# Side-chain swaps in a minibinder against GreA

The target is transcription elongation factor GreA from Acidobacteriota.

Target sequence: MSADIKQKLQTQLDELESELRVHLPKEIKRALEFGDLRENSEYRAALDRQNMVKARIVELRQRLSEISSIDLSKISHDKAGYGSTLMLYDGERDEEVTYRLVTPEESDPQQGFISTTSPVGKSLMGKEEGDEVVVRTPAGARNFEIRRLITIHDAIENKG

Starting minibinder: DFFNTLDAEDLRLFNRYFSDFVRRAKALKASGEIDGREYRRLFALFVAEQIPVFAARKRAKAQ

Here is the predicted structure of the unmutated complex.
Amino acid sequence: MSADIKQKLQTQLDELESELRVHLPKEIKRALEFGDLRENSEYRAALDRQNMVKARIVELRQRLSEISSIDLSKISHDKAGYGSTLMLYDGERDEEVTYRLVTPEESDPQQGFISTTSPVGKSLMGKEEGDEVVVRTPAGARNFEIRRLITIHDAIENKG
Amino acid sequence: DFFNTLDAEDLRLFNRYFSDFVRRAKALKASGEIDGREYRRLFALFVAEQIPVFAARKRAKAQ
Repeated sequence: MSADIKQKLQTQLDELESELRVHLPKEIKRALEFGDLRENSEYRAALDRQNMVKARIVELRQRLSEISSIDLSKISHDKAGYGSTLMLYDGERDEEVTYRLVTPEESDPQQGFISTTSPVGKSLMGKEEGDEVVVRTPAGARNFEIRRLITIHDAIENKG
Repeated sequence: DFFNTLDAEDLRLFNRYFSDFVRRAKALKASGEIDGREYRRLFALFVAEQIPVFAARKRAKAQ
């Protein structure tokens, strides 16, 4: 799980570094060869994108540094924590919801990726199969029951 | 997934079996008779054992 996050961010970083090192210099060189320098919209756009890419690379490098400090030995083997996937059941609505506990950077509620620091994520942390969990939303409280828990350790062991 | 295909009667029955199992298994864990790993194993076995029971009920209702 942390390796998947690192790989995703590393892939994004590699793409931006290639754009900065390979593609943007080619675009700038081509724009210069046509002789339309400071008033060329393509040349100015390339410079603007170069600056944005540089700023983004700094951000991603900082994020990778922070994530690399995640210590798997501090994550529970049998209770919900970072990298856990939970299947929740709502008996009132006869609904199943699947959540994966992730970092804020990975959060994507539409895909079920819930930050461990969000109210929903905090209510799931430390829970096990069979536990009831109350999630408080602006629309009201919802009661869930944990029908399945796959911890980050379960996922690592079963990828084998 | 399978259990989402059950009708309201069978889903209610499964939910009763589930609640009863959790109560009993957690009592064993609380008393120290099983640990967390044993609890998770028993939980997975319980869920797997319910599938053929409810599949048979579903087939009987479809005749």

Every structure and outcome here is computed, and none has been measured.

## N4R and N15W

What if two binder asparagines grow larger? Loop residue Asn4 hydrogen-bonds to GreA's Glu96, and Asn15, in helix 1, to its Arg147.

Predicted binding is far weaker, with no reliable placement of the binder. Bulkier side chains may disrupt these short polar links, though either swap could be responsible.

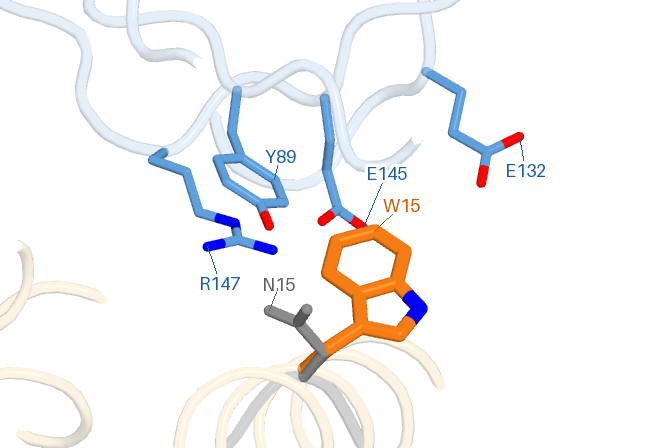
N15W near GreA's Tyr89 and Arg147, with the old side chain gray, the new one orange and target residues blue. Here and below, any dashes link polar atoms that lie close in one sampled model; only those that persist from model to model count as bonds in the text.

## D1S and I51E

Does it matter where the binder carries negative charge? Its Asp1 sits near GreA's similarly charged Glu96, while Ile51, in helix 2, has no lasting target contact.

Predicted binding is stronger, and this becomes the working design. Ser1 hydrogen-bonds to target Glu96, and binder Phe3 settles against Glu96 and Arg147. Glu51 finds no steady partner here, so relief of repulsion is plausible, although the swaps are not tested separately.

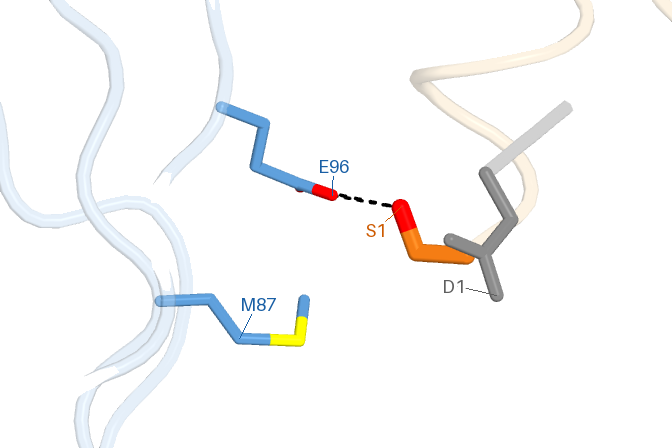
D1S beside GreA's Met87 and Glu96.

## V22Q and K26H

How do glutamine and histidine fare in helix 1? Val22 rests on GreA's Gly130, and Lys26 forms salt bridges with its Glu128 and Asp131.

The pair makes predicted binding much weaker. No convincing complex emerges, perhaps because a snug nonpolar contact and a dependable positive charge disappear together.

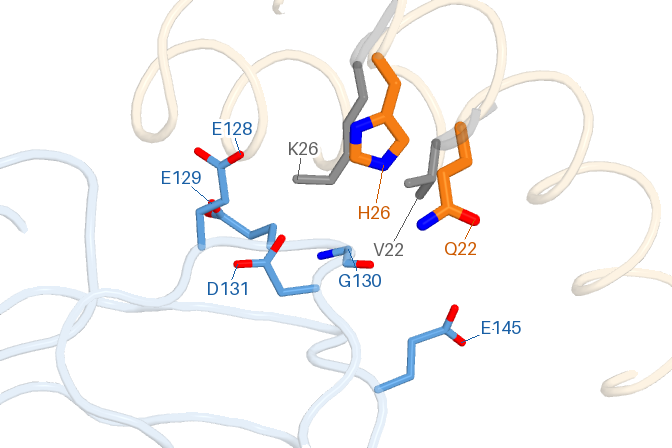
V22Q and K26H near GreA's Glu128, Gly130 and Asp131.

## F14V

Can valine replace Phe14, the helix 1 ring lying against GreA's Arg147?

This swap alone leaves predicted binding far weaker. Val14 makes no steady contact, and binder Ser1 and Phe3 lose their hold on target Glu96, despite new contacts elsewhere. Valine is probably too short to cover the arginine.

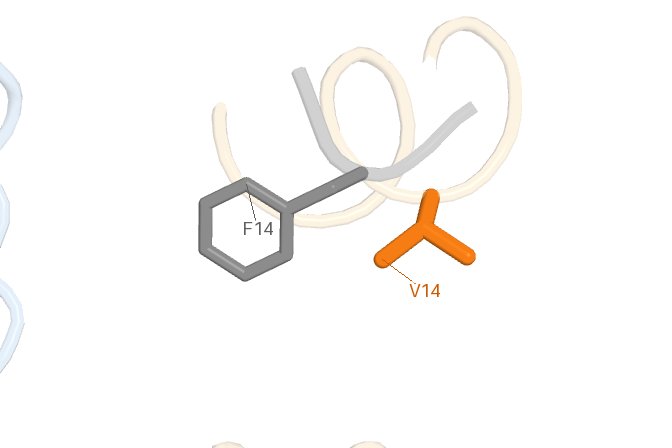
F14V, with no target residue close enough to draw.

## N15F

Would a ring suit binder position 15? In the working design, Asn15 hydrogen-bonds to GreA's Tyr89 and Arg147.

Binding is predicted to be far weaker, and the binder's position becomes uncertain. Phenylalanine cannot supply those hydrogen bonds, suggesting a need for a compact polar group, which also fits the design containing N15W.

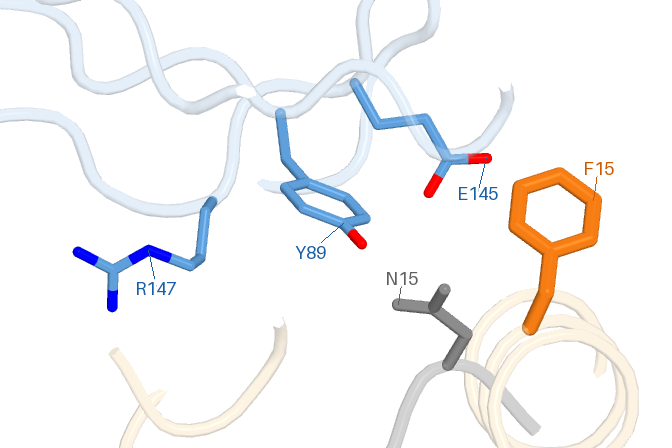
N15F beside GreA's Tyr89, Glu145 and Arg147.

## S1M and F43G

What happens when one binder side chain lengthens and another vanishes? Ser1 hydrogen-bonds to GreA's Glu96, while Phe43, in helix 2, presses against its Glu129 and Arg147.

The result is much weaker predicted binding, without a dependable docking arrangement. Glycine may leave a cavity and loosen the helix, and methionine lacks serine's hydroxyl.

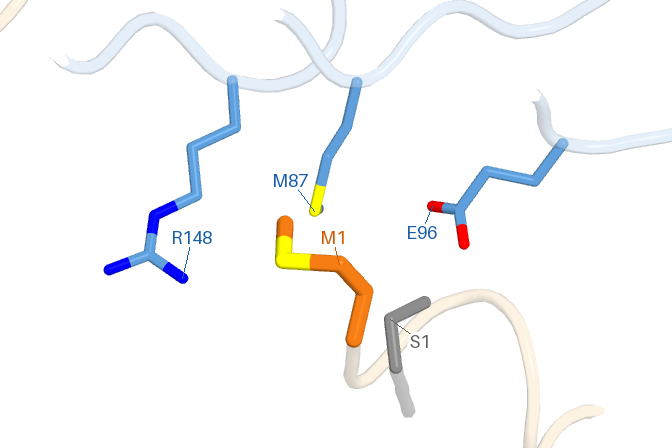
S1M near GreA's Met87, Glu96 and Arg148.

## G36P and V47F

How does helix 2 respond to proline and an extra ring? Gly36 only grazes GreA's Asp78, and Val47 has no regular partner.

Predicted binding is far stronger, and both swaps enter the working design. Phe47 lies against target Arg147 and Arg148, while Pro36 remains peripheral. Binder Phe3 and Asn4 also gain contact with target Glu95. The ring probably reaches arginine surfaces that valine cannot, though proline could contribute.

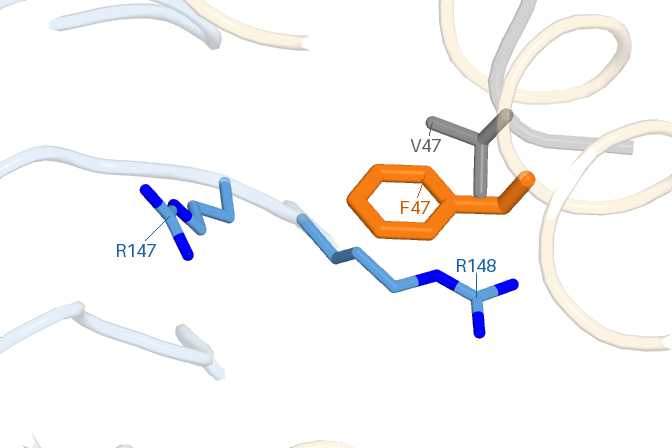
V47F beside GreA's Arg147 and Arg148.

## K29N and R40Q

Can neutral amides stand in for two binder charges? Lys29 pairs with GreA's Glu128. Arg40, in helix 2, bridges to target Glu129 and Asp154 and hydrogen-bonds to the backbone of His77 and Leu149.

Predicted binding turns far weaker, and no trustworthy complex forms. Losing salt bridges to this acidic patch is the likely cause, with each swap's share unknown.

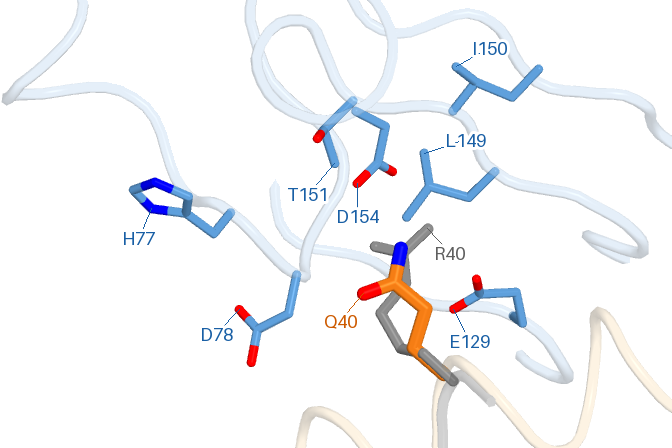
R40Q among GreA's His77, Glu129, Leu149 and Asp154.

## R40H and F43Q

What about other polar groups on helix 2? Arg40 holds GreA's Glu129 and Asp154, while Phe43 now covers its Glu129 and Gly130.

Much weaker predicted binding follows, and the binder shifts. His40 hydrogen-bonds to target Glu129 and the Leu149 backbone, and Gln43 to Arg148 and the Arg147 backbone. These bonds apparently cannot replace salt bridges and aromatic packing.

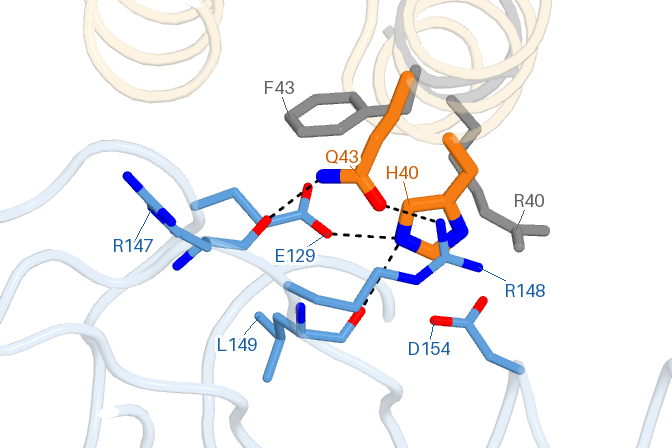
R40H and F43Q near GreA's Glu129, Arg147, Arg148 and Leu149.

## K26M and F43V

Will aliphatic side chains serve around GreA's Gly130? Binder Lys26 and Phe43 both touch it, and the lysine also pairs with target Asp131.

Predicted binding is far weaker, with no clear bound position. Methionine has reach but no charge, and valine offers less surface than a ring. Either loss may matter.

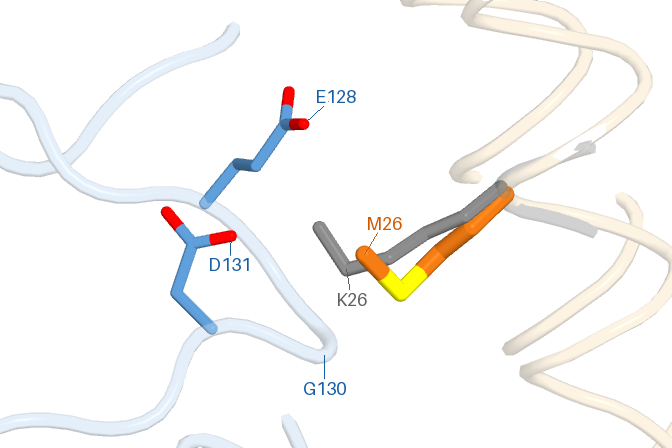
K26M beside GreA's Glu128, Gly130 and Asp131.

## L11K

What does lysine do in place of Leu11, which leans from helix 1 onto GreA's Asp94?

It makes predicted binding stronger and joins the working design. Lys11 hydrogen-bonds to the backbone of Asp94, and binder Asn15 gains a hydrogen bond to the same residue. A positive hydrogen-bond donor probably suits this acidic stretch better than leucine, even without a salt bridge.

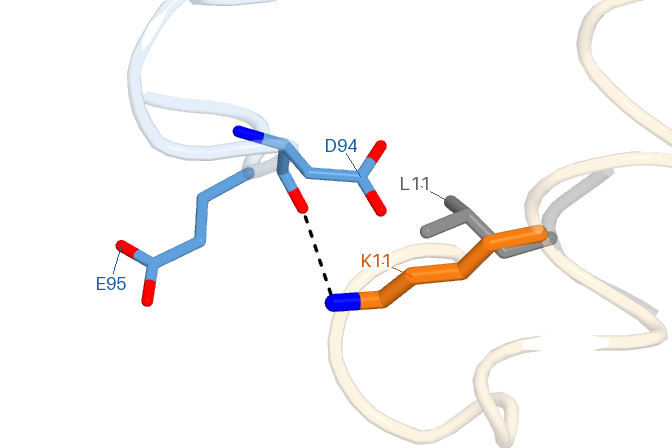
L11K beside GreA's Asp94 and Glu95.

## K11G and F18L

Can helix 1 be trimmed? Lys11 bonds to the backbone of GreA's Asp94, and Phe18 lies across its Glu145 and Arg147.

The trimmed design has weaker predicted binding. Gly11 loses steady contact, and Leu18 only brushes the ring's former partners, so lost reach at either site could explain it.

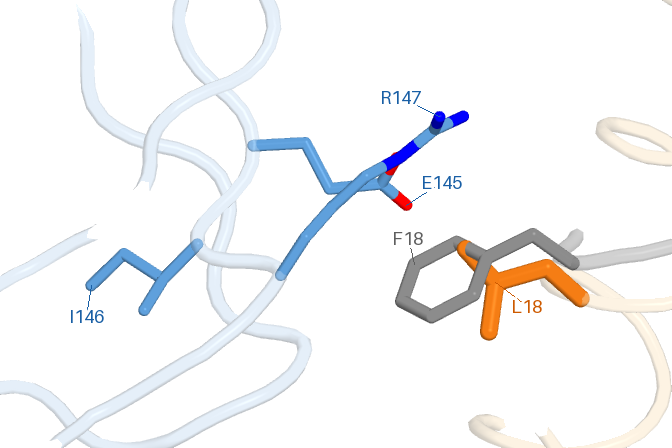
F18L near GreA's Glu145, Ile146 and Arg147.

## F3Y and K11R

Do two conservative swaps register? Phe3, in the binder's opening loop, nestles against GreA's Tyr89, Glu95 and Glu96, while Lys11 bonds to the target's Asp94 backbone.

Predicted binding is about the same, so neither is kept. Arg11 preserves the backbone bond and Tyr3 adds a hydrogen bond to Asp94, but binder Asn15 loses its own. The changes may cancel out.

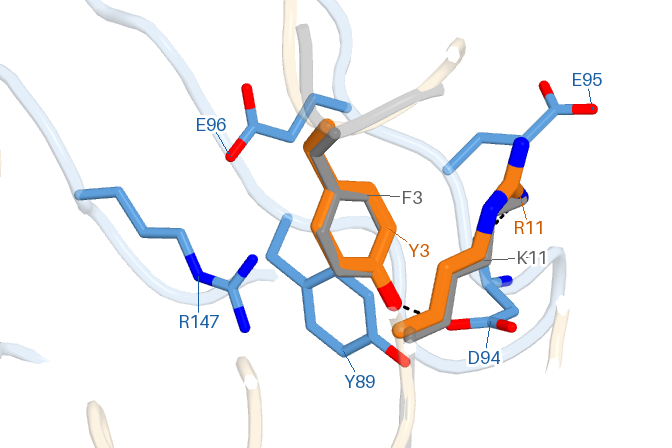
F3Y and K11R near GreA's Tyr89, Asp94, Glu95 and Glu96.

## D35N and P36G

How much does the start of helix 2 matter? Asp35, in the preceding loop, has no stable target contact, and Pro36 skims GreA's Asp78.

Predicted binding is essentially unchanged, and the working design stays. Neither new residue engages GreA steadily. Since proline seems dispensable, V47F probably supplies most of the earlier gain.

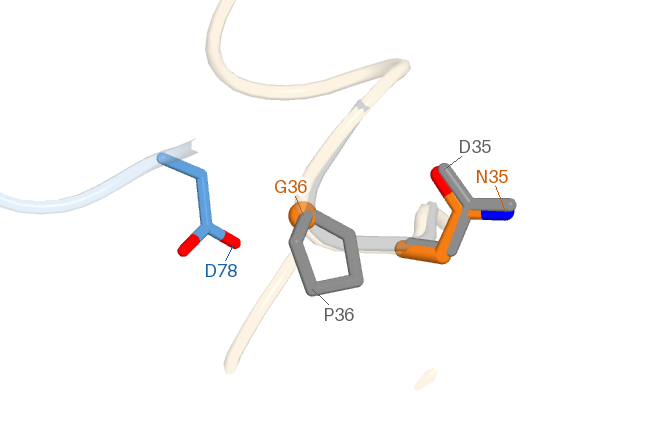
D35N and P36G with GreA's Asp78.

## N4S and K26E

What comes of shortening binder Asn4 and reversing the charge of Lys26? The first touches GreA's Glu95 and bonds to its Glu96 backbone, and the second pairs with its Asp131.

Binding comes out far weaker in the prediction, which cannot settle on a placement. Glu26 would likely repel the acidic patch, although serine may also cost contacts.

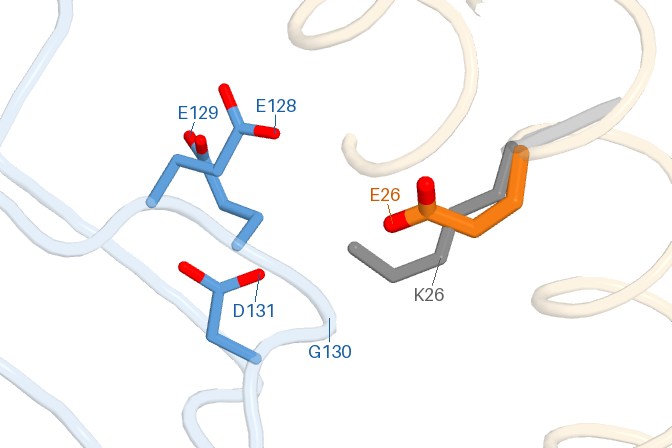
K26E near GreA's Glu128, Glu129 and Asp131.

## F18R and F47Y

Could polar groups do the work of two binder phenylalanines? Phe18 covers GreA's Glu145 and Arg147, and Phe47 its Arg147 and Arg148.

Predicted binding is weaker. Arg18 forms a salt bridge with target Glu145 and bonds to the Ile146 backbone, but sits near positive Arg147. Tyr47 keeps the ring's contacts and hydrogen-bonds to target Glu96. Repulsion, along with binder Phe14 losing touch with Arg147, may outweigh the new bonds.

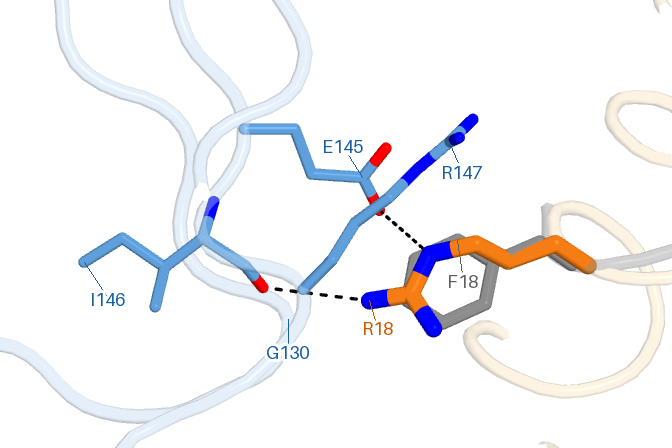
F18R beside GreA's Glu145, Ile146 and Arg147.

## K11M and F43R

What if a positive charge moves from helix 1 to helix 2? Lys11 bonds to the backbone of GreA's Asp94, and Phe43 rests on its Glu129 and Gly130.

Predicted binding becomes far weaker, and the binder docks differently. Met11 meets target Met87, while Arg43 pairs with Glu129 and bonds to the Leu149 backbone. The ring may help set the original orientation in a way that a salt bridge does not.

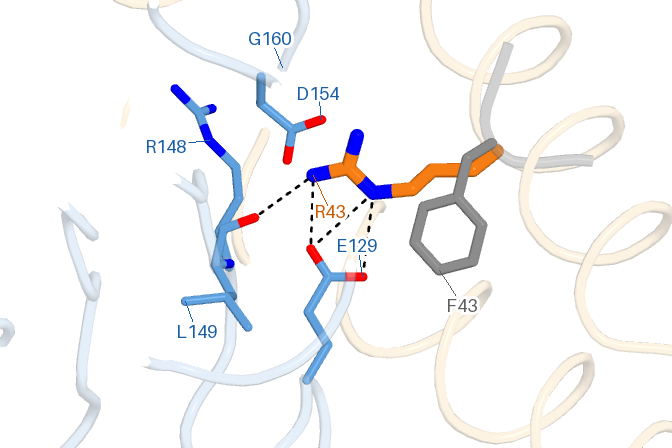
F43R near GreA's Glu129, Arg148 and Leu149.

## F3H and K26T

Are smaller polar residues an option at binder positions 3 and 26? Phe3 contacts GreA's Tyr89, Glu95 and Glu96, and Lys26 its Gly130 and Asp131.

The prediction is for much weaker binding, with no well-defined complex. Every design replacing Lys26 fares similarly, pointing to its charge and reach, although each carries a second swap.

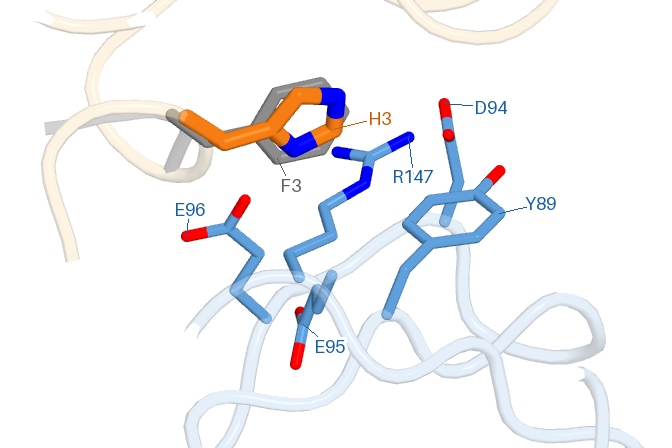
F3H among GreA's Tyr89, Glu95 and Glu96.

## F3Y and Y39V

What if the binder gains one tyrosine and loses another? Phe3 sits against GreA's Tyr89, Glu95 and Glu96. Tyr39, in helix 2, lies along target Glu128 and Glu129, bonding to the latter's backbone.

Predicted binding ends up weaker. Tyr3 again bonds to target Asp94, but Val39 has no lasting contact. Since F3Y also appears in a design with unchanged predicted binding, losing Tyr39 is the likelier cause.

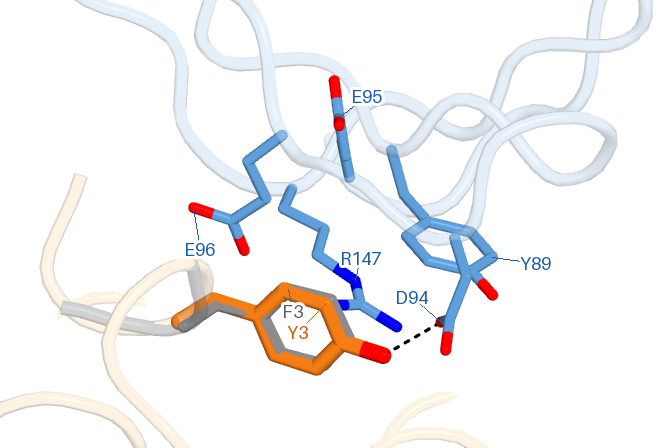
F3Y beside GreA's Tyr89, Asp94 and Glu96.

## What GreA wants from a binder

The best design of the series carries D1S, L11K, G36P, V47F and I51E, and its predicted binding is far stronger than the starting design's.

Final sequence: SFFNTLDAEDKRLFNRYFSDFVRRAKALKASGEIDPREYRRLFALFFAEQEPVFAARKRAKAQ

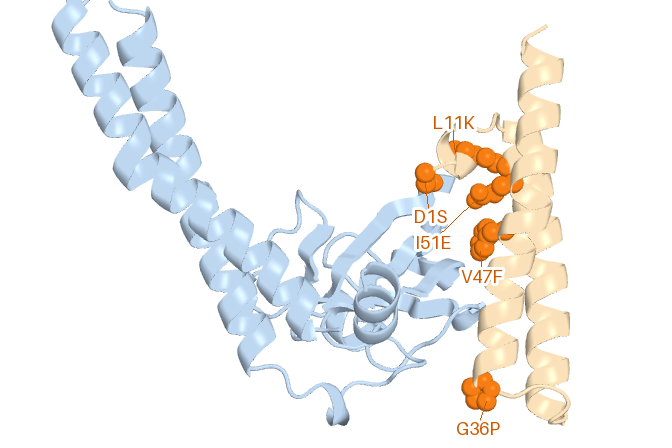
The final complex, with GreA pale blue, the binder pale orange and side chains that differ from the start as orange spheres.

The predictions favor aromatic rings at binder positions 14, 18 and 47, covering the target strand around Arg147, and at 39 and 43, against the stretch from Glu128 to Gly130. They also favor long, positive side chains at 26, 29 and 40, facing GreA's Asp131, Glu128, Glu129 and Asp154. Apart from Phe14, these preferences rest on paired swaps.

Near target Tyr89 and Asp94, the favored binder has a ring at position 3, a positive hydrogen-bond donor at 11 and a compact asparagine at 15. Its Ser1 and Asn4 bond to GreA's Glu96, and in the final model its Glu51 pairs with Arg148.

The predictions argue against shrinking the contact rings, putting a bulky ring at 15, or placing like charges face to face. Here, extra polar bonds do not appear to make up for lost aromatic packing.